# Changing a minibinder against an S46 family peptidase

The target is an S46 family peptidase from Bacilli, possibly just one domain of it. Its site is mostly helical, with a stretch rich in arginine and lysine beside a patch of small, nonpolar and aromatic residues. The binder is a helical protein of 85 residues.

Target sequence: MVTRSELKERAKAGDEDAAKKLEELRAKDREAKRRSRANIKERAKAGDKNAIKSLKNEQAAVNRGVKAYWKRIDAAIEAGDKDALATKQRFQANGYYSGVKNAILKKANLNDLIEIEKAIQEKRKQLKNSNKG

Starting binder: MNDFIDFILSVADEYFESTDEDNDELSEEFIEALKSFYKVADKKDKDGIKDAEKKLQEELSEYFDDDIQKFLISAFRIFLKSLLQ

Predicted complex (target, then binder):
């Protein structure tokens, strides 16, 4: 029986039949994973503690991947990589605005909106004075 | 655009490594799906970006839970905002 590792090597070498078989195996795996995830969600909804733990583990893995990415970016910044610095600055600026918009739309009550409007008007005055300076 | 691909690959690598399944072949397939999506998003067409986000979410649904999909789409928008403005 041909292994997945052998199919990968043959596909890298340009074997079209191996590439096709590899894609078929990957498609079967994706479908099986999709069904397994649906089952885990239903069991967690019903209170199955193992399913709940599995979903928490998936979220923790996503968080580890995010942390690993930024650890690499931070290391590159420490080494003087200006592209990595620009990446972090852009992400922080864009993430800040997205987070504020989401907080306003999903969590702010009327009193919160009043205070946010006051802060916006104060900032606009600051920017107008700074541009004239 | 490479920044978003690098970001999502880091997340996917940890996600697939931490599952009960040893399944690095799905990681390669996921990368190829992302590259196809990246070509569409690189056009900087506002309508094309909207369609690309929808298609990205559809492809992510084959691999990730709905909450993780929403997170990754939010990250996608953050990485692309500076390229579109």
């Amino acid at each position: 029986m041909v292994t997945r590792s052998e199919l990968k090597e043959r596909a890298k070498a340009g074997d079209e039949d191996a590439a096709k078989k590899l894609e078929e195996l990957r498609a079967k795996d994706r479908e099986a994973k999709r069904r397994s995830r649906a089952n885990i969600k239903e069991r967690a909804k019903a209170g199955d503690k193992n399913a709940i733990k599995s979903l928490k583990n998936e979220q923790a893995a996503v968080n580890r991947g995010v942390k690993a990415y930024w650890k690499r970016i931070d290391a590159a910044i420490e080494a003087g990589d200006k592209d990595a610095l620009a990446t972090k600055q852009r992400f922080q600026a864009n993430g800040y605005y997205s987070g504020v918009k989401n907080a306003i739309l999903k969590k702010a009550n009327l009193n919160d909106l009043i205070e946010i409007e006051k802060a916006i008007q104060e900032k606009r005055k600051q920017l107008k004075n700074s541009n004239k300076g | 655009m490479n920044d978003f691909i690098d970001f999502i690959l880091s997340v996917a690598d940890e996600y697939f490594e931490s599952t009960d399944e040893d399944n690095d072949e799905l990681s390669e397939e996921f990368i190829e799906a992302l590259k196809s999506f990246y070509k569409v998003a690189d056009k900087k067409d506002k309508d094309g970006i909207k369609d690309a986000e929808k298609k990205l979410q559809e492809e992510l649904s084959e691999y990730f839970d709905d909450d993780i999909q929403k997170f990754l789409i939010s990250a996608f928008r953050i990485f692309l905002k500076s390229l579109l403005q």

Every structure and binding effect here is computed, not measured. Each round changes binder residues in the baseline, the best design so far.

## Round 1: phenylalanine 64 to tryptophan, aspartate 65 to tyrosine

In a binder loop, Phe64 grazes the target's Arg37 and Asp65 forms a salt bridge with its Lys41. Predicted affinity is lower, so the starting design remains the baseline. The variant has no reliable placement; trading a charge pair for bulk may contribute.

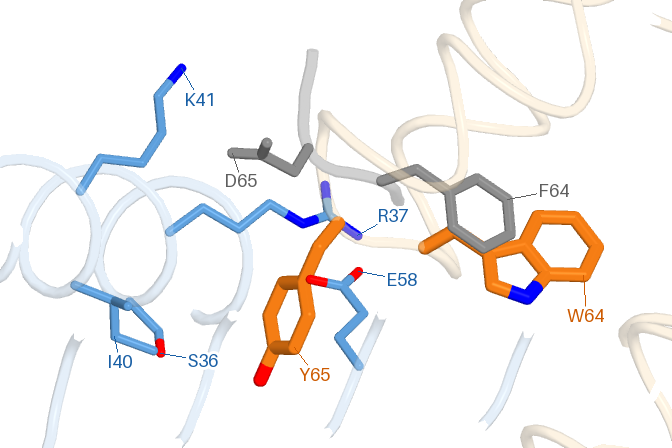
Positions 64 and 65 become tryptophan and tyrosine near target Arg37 and Lys41, with old side chains gray, new ones orange and target residues blue. Here and below, any dashes link polar atoms that lie close in one sampled model; a bond that most other predictions lack is treated as absent in the text.

## Round 2: glutamate 14 to tyrosine, phenylalanine 16 to glutamine, serine 18 to tyrosine, asparagine 23 to tyrosine

On helix 1, Glu14 lies against target Ala61 and Gly65 and pairs with Arg64. Phe16, Ser18 and loop residue Asn23 have little or no target contact. Computed binding goes down, and the changes are dropped. The arrangement is uncertain, but tyrosine cannot keep the Arg64 salt bridge.

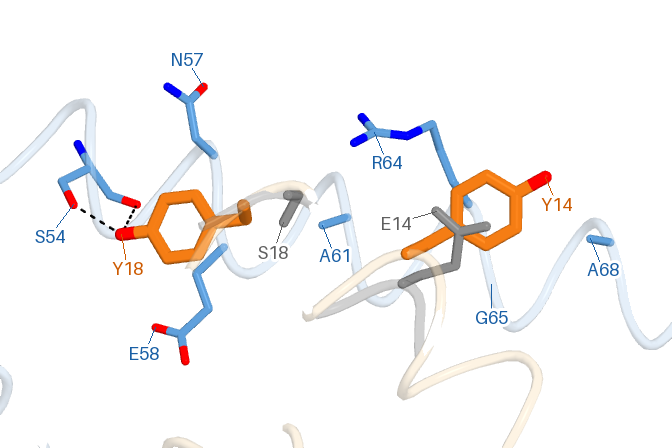
Tyrosines replace Glu14 and Ser18 near target Asn57, Ala61 and Arg64.

## Round 3: serine 10 to aspartate, asparagine 23 to alanine, glutamate 28 to lysine, isoleucine 78 to glutamine

Ser10 hydrogen-bonds to the target's Gly65 backbone, and Asn23 skims its Lys33. Glu28 (helix 2) pairs with target Lys8 and Arg26, while Ile78 (helix 4) covers Phe91, Asn94 and Gly95. The variant is expected to be a weaker binder and is discarded. Its docking is unresolved, though lysine facing positive residues plausibly causes repulsion.

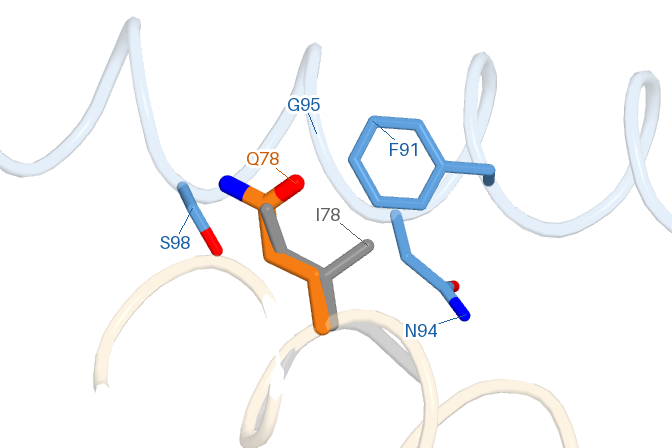
Glutamine replaces Ile78 near target Phe91 and Asn94, overlaid on the baseline's pose.

## Round 4: aspartate 3 to glutamate, phenylalanine 16 to valine

Asp3, on helix 1, hydrogen-bonds to target Thr87 and pairs with Arg90; Phe16 makes no steady target contact. The modelled interaction gets weaker, and the baseline stands. With no dependable pose, contacts cannot explain why.

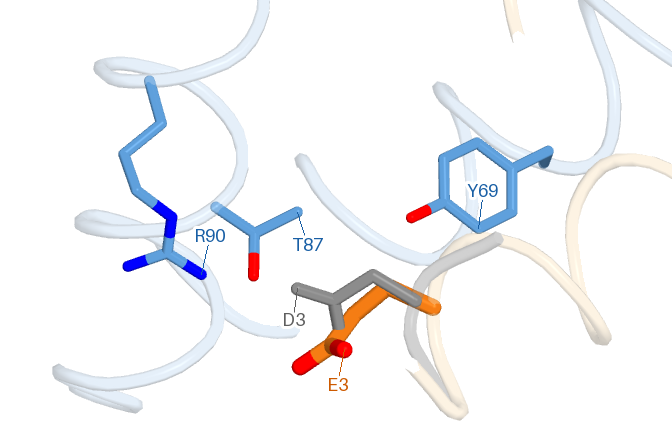
Glutamate replaces Asp3 near target Thr87 and Arg90, overlaid on the baseline's pose.

## Round 5: phenylalanine 7 to tyrosine, glutamate 14 to tyrosine, glutamate 28 to tryptophan

Phe7, on helix 1, rests against target Val66 and Tyr69, and both glutamates form salt bridges. The combination is predicted to be deleterious and is rejected. No clear complex emerges, perhaps because two acids are removed from a positive surface.

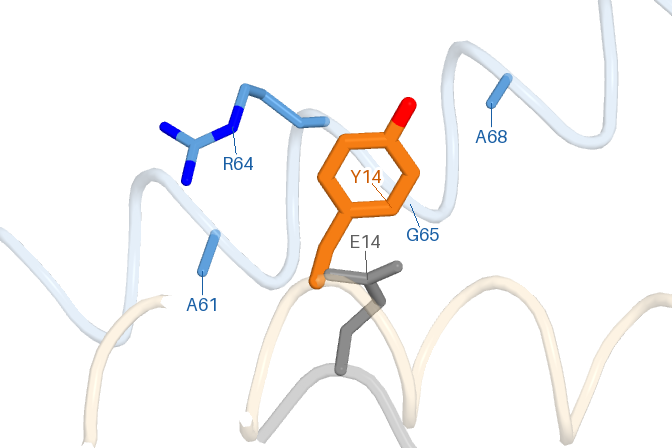
Tyrosine replaces Glu14 beside target Ala61, Arg64 and Gly65.

## Round 6: phenylalanine 7 to leucine, asparagine 23 to valine, glutamate 62 to aspartate, tyrosine 63 to tryptophan

Phe7 meets target Val66 and Tyr69, and Asn23 is peripheral. On helix 3, Glu62 pairs with target Arg30 while Tyr63 leans on it. Predicted affinity is lower, so nothing is kept. The placement is too uncertain to identify a cause.

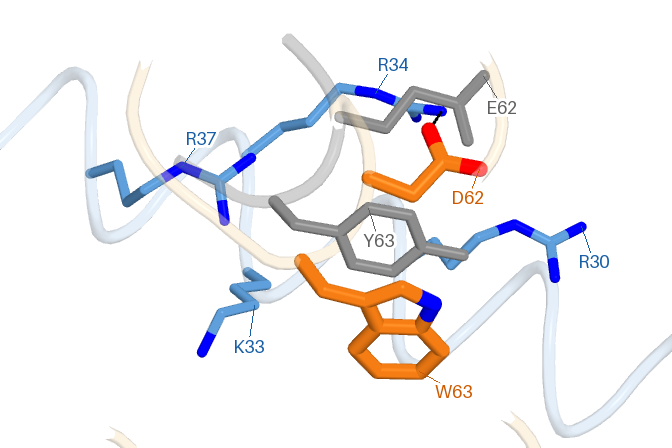
Aspartate and tryptophan replace Glu62 and Tyr63 near target Arg30 and Arg37.

## Round 7: serine 61 to glutamate, glutamate 62 to leucine

On helix 3, Ser61 has no steady partner, and Glu62 pairs with target Arg30. Computed binding goes up, and this becomes the baseline.

Glu61 forms a salt bridge with target Arg34, touches Arg30 and makes a backbone hydrogen bond to Arg37. Leu62 lies against target Asp29 and Arg30. Moving the acid by one position seems to reach another arginine while letting leucine cover the hydrocarbon part of Arg30, though neither change is tested alone.

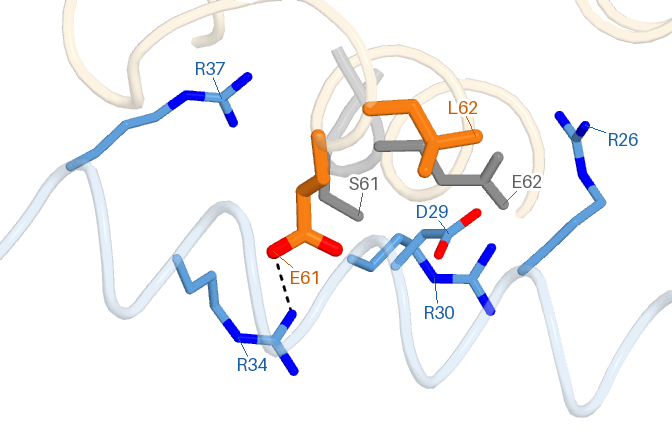
Glutamate 61 and leucine 62 sit near target Asp29, Arg30 and Arg34, with the old binder overlaid on the new pose.

## Round 8: leucine 62 to tyrosine, tyrosine 63 to glutamate

Leu62 contacts target Asp29 and Arg30, while Tyr63 now only brushes Arg37. The modelled interaction gets much weaker, and both changes are dropped. The binder has no settled position; a ring may fit poorly where leucine sat.

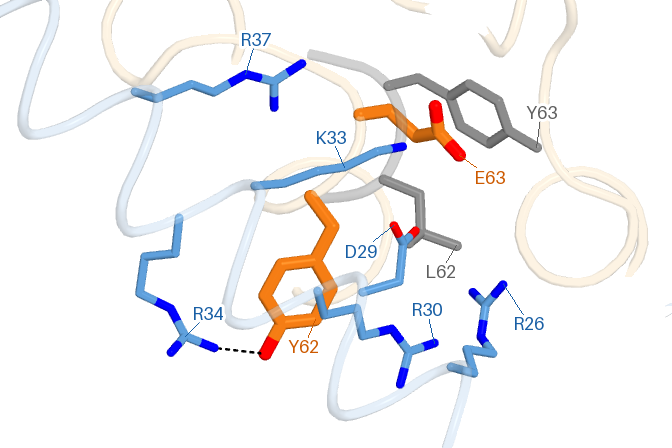
Tyrosine and glutamate replace Leu62 and Tyr63 near target Asp29, Arg30 and Arg37.

## Round 9: aspartate 65 to tryptophan, isoleucine 78 to threonine

Asp65 pairs with target Lys41 but sits near the target's similarly charged Glu58. Ile78 covers target Phe91, Asn94 and Gly95. This design is expected to be a weaker binder and is set aside.

Trp65 spreads over target Arg37, Ile40, Lys41, Leu55 and Glu58, yet the Lys41 salt bridges from binder positions 65 and 67 vanish. Thr78 loses the Gly95 contact and a backbone hydrogen bond to target Asn94. The added packing apparently does not repay these losses.

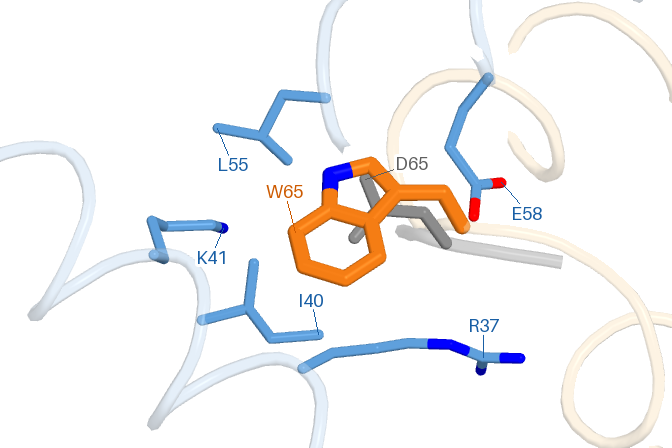
Tryptophan replaces Asp65 among target Arg37, Ile40, Lys41 and Leu55.

## Round 10: serine 10 to lysine, tyrosine 63 to glutamine, glutamine 69 to methionine

Ser10 bonds to the target's Gly65 backbone and touches its Tyr69. Binder Tyr63 and Gln69 (helix 4) graze target Arg37. Predicted affinity is far lower, leaving the baseline in place. No trustworthy pose results, but target Arg72 could repel Lys10.

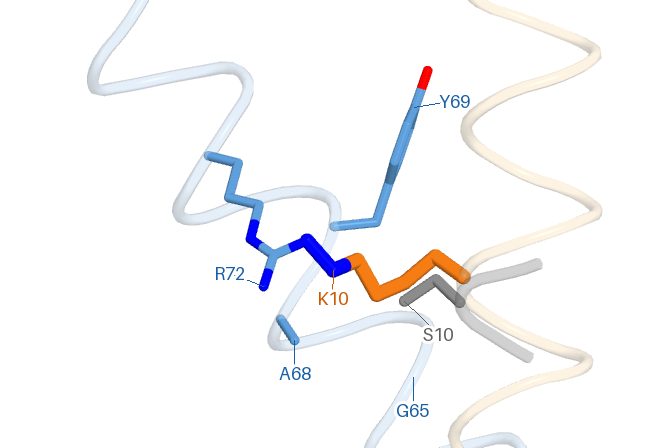
Lysine replaces Ser10 near target Tyr69 and Arg72.

## Round 11: methionine 1 to serine, aspartate 3 to tyrosine, serine 10 to phenylalanine, aspartate 65 to asparagine

Terminal Met1 has no steady partner. Asp3 and Ser10 hydrogen-bond to target Thr87 and Gly65 respectively, and Asp65 lies between target Lys41 and Glu58. Computed binding goes up sharply, and all four changes enter the baseline.

Tyr3 nestles among target Arg72, Ile73, Asp83, Ala84 and Thr87, hydrogen-bonding to Asp81 and, through the backbone, Tyr69. Phe10 covers target Ala68, Tyr69 and Arg72. Asn65 gives up the salt bridge but hydrogen-bonds to target Glu58, while Ser1 just reaches Asp83. The rings probably bury surface that small residues left open, and the amide likely relieves repulsion, but their shares cannot be separated.

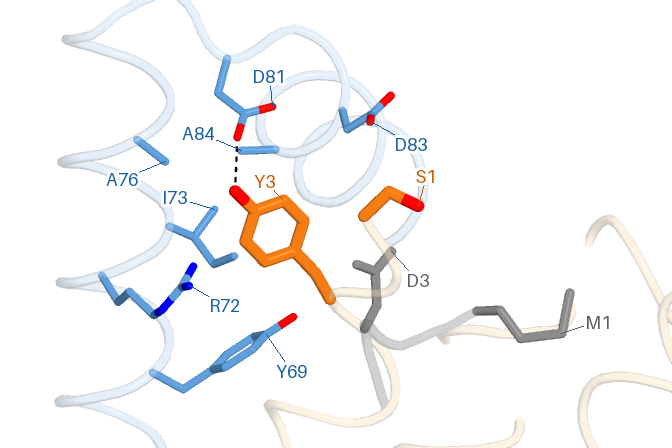
Serine and tyrosine replace Met1 and Asp3 near target Ile73, Asp81 and Asp83.

## Round 12: glutamate 14 to leucine, glutamate 21 to proline

Glu14 pairs with target Arg64, and loop residue Glu21 with target Lys33 and Arg37. The pair is predicted to be strongly deleterious and is rejected. Docking becomes uncertain, plausibly because neither replacement can form salt bridges.

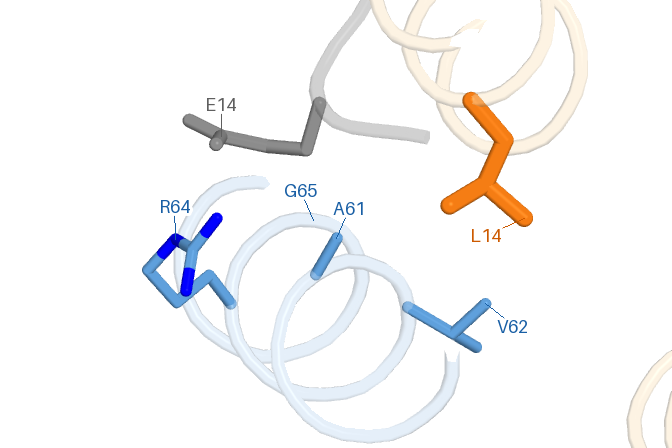
Leucine replaces Glu14 near target Ala61 and Arg64, overlaid on the baseline's pose.

## Round 13: valine 11 to leucine, isoleucine 68 to aspartate

Val11 (helix 1) and Ile68 (helix 4) both press on target Val62. A much weaker binder is expected, so neither change survives. Without a reliable structure, the suspects are crowding by leucine and burial of aspartate's charge.

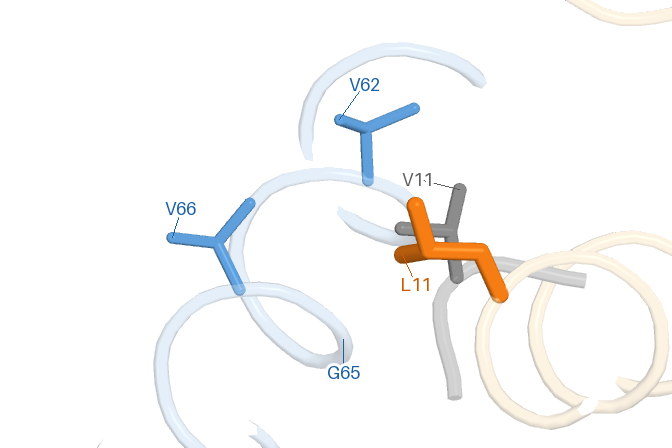
Leucine replaces Val11 near target Val62 and Val66.

## Round 14: phenylalanine 4 to aspartate, aspartate 6 to leucine, valine 40 to alanine

On helix 1, Phe4 skims target Tyr69, while Asp6 rests on it and pairs with Arg72. Val40 (helix 2) has no steady target contact. The set is predicted to be neutral and is not adopted.

Leu6 still touches target Tyr69, and Asp4 and Ala40 add little or no contact. The lost Arg72 salt bridge appears dispensable, unless another change compensates.

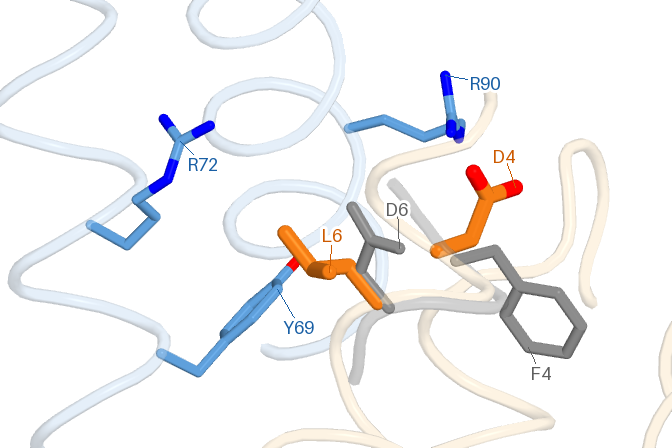
Aspartate and leucine replace Phe4 and Asp6 near target Tyr69 and Arg72.

## Round 15: serine 18 to glycine, glutamate 21 to isoleucine, phenylalanine 79 to tyrosine

Ser18 is peripheral, and Glu21 pairs with target Lys33 and Arg37. Phe79, on helix 4, sits among target Tyr69, Trp70 and Phe91. Computed binding goes down steeply, and the baseline holds. The pose is undetermined; lost charge pairs or a buried hydroxyl could be responsible.

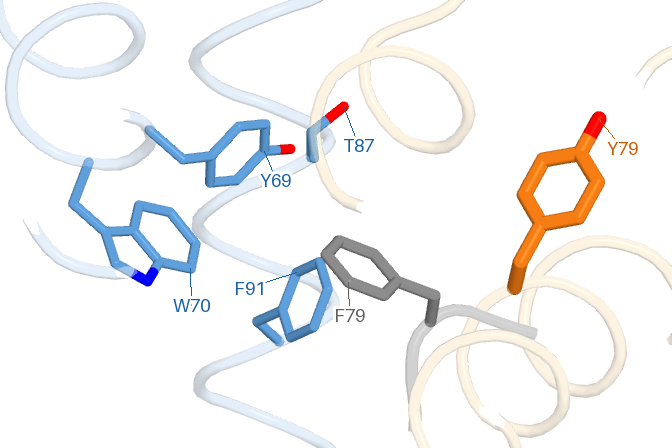
Tyrosine replaces Phe79 among target Tyr69, Trp70 and Phe91.

## Round 16: glutamate 21 to arginine, leucine 62 to isoleucine, isoleucine 78 to arginine

Glu21 engages target Lys33 and Arg37, Leu62 meets Asp29 and Arg30, and Ile78 covers the Phe91 patch. The modelled interaction gets weaker, so the variant is discarded.

Arg21 finds no steady partner, and Ile62 keeps only target Arg30. Arg78 preserves its contacts and adds a hydrogen bond to the target's Phe91 backbone. The charge reversal at 21 is therefore a likely cost.

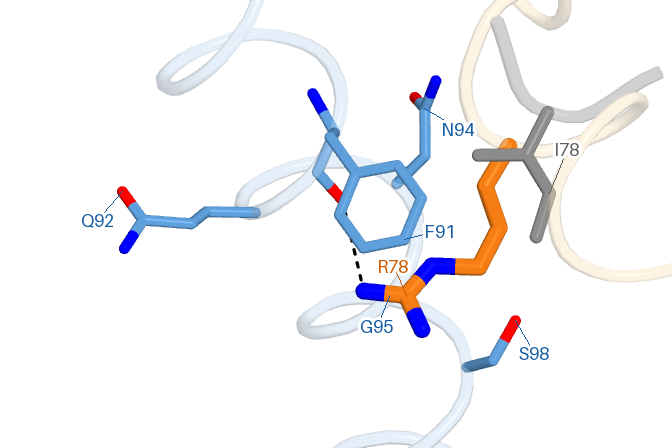
Arginine replaces Ile78 beside target Phe91, Asn94 and Gly95.

## Round 17: phenylalanine 10 to lysine, glutamate 14 to glutamine, glutamate 61 to serine, phenylalanine 79 to tyrosine

Both phenylalanines contact target Tyr69, while Glu14 and Glu61 pair with target Arg64 and Arg34. Predicted affinity is much lower, and nothing is carried forward. No convincing complex forms, perhaps because packing and charge pairing suffer together.

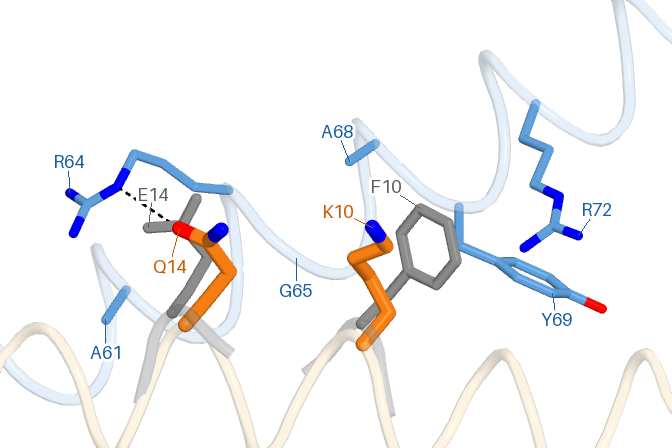
Lysine and glutamine replace Phe10 and Glu14 near target Arg64, Tyr69 and Arg72.

## Round 18: aspartate 6 to leucine, glutamate 58 to leucine, isoleucine 78 to methionine

Asp6 touches target Tyr69 and pairs with Arg72. Binder Glu58 (helix 3) lies on target Arg30, near the target's negative Glu23, and Ile78 covers the Phe91 patch. This design is expected to be a stronger binder and becomes the baseline.

Leu6 keeps target Tyr69, Leu58 adds a backbone hydrogen bond to Arg30, and Met78 retains Phe91 and Asn94. Binder Glu59 gains a salt bridge to target Arg30. Relieved repulsion at 58 may help, but no change is isolated.

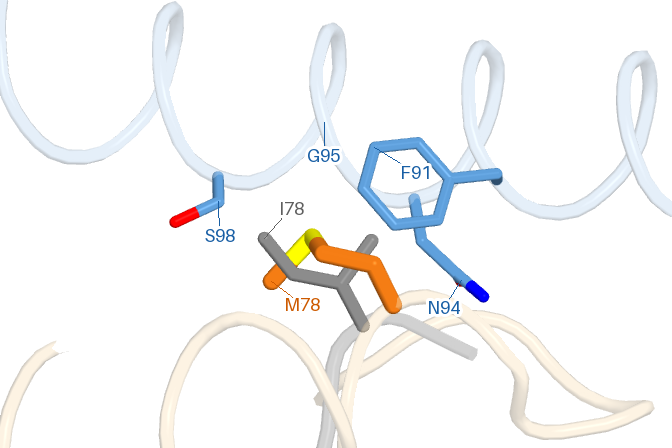
Methionine replaces Ile78 beside target Phe91 and Asn94.

## The resulting design

The best design carries the changes from rounds 7, 11 and 18. Its modelled interface is confident, and its predicted affinity is far higher than at the start.

Final binder: SNYFILFILFVADEYFESTDEDNDELSEEFIEALKSFYKVADKKDKDGIKDAEKKLQLELELYFNDDIQKFLISAFRMFLKSLLQ

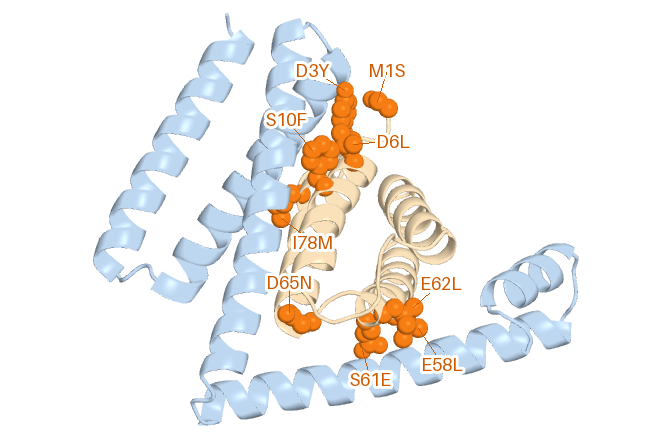
The final complex shows the target in pale blue, the binder in pale orange and changed side chains as orange spheres.

## What this target wants

Because changes came in groups, these preferences are inferences. The predictions favor aromatic residues at binder positions 3, 7, 10 and 79 around target Tyr69. They favor nonpolar residues at 11, 68 and 71 against target Val62, and methionine or isoleucine at 78 against Phe91.

Along the positive stretch, they favor glutamates at binder positions 14, 21, 59 and 61, facing target Arg64, Lys33, Arg26 and Arg34 respectively. Leucines at binder 58 and 62 suit target Arg30, and asparagine at 65 suits target Glu58.

The predictions argue against removing the acids at 14 and 21, placing positive residues at 10, 21 or 28, burying charge at 68, or adding large rings at 65.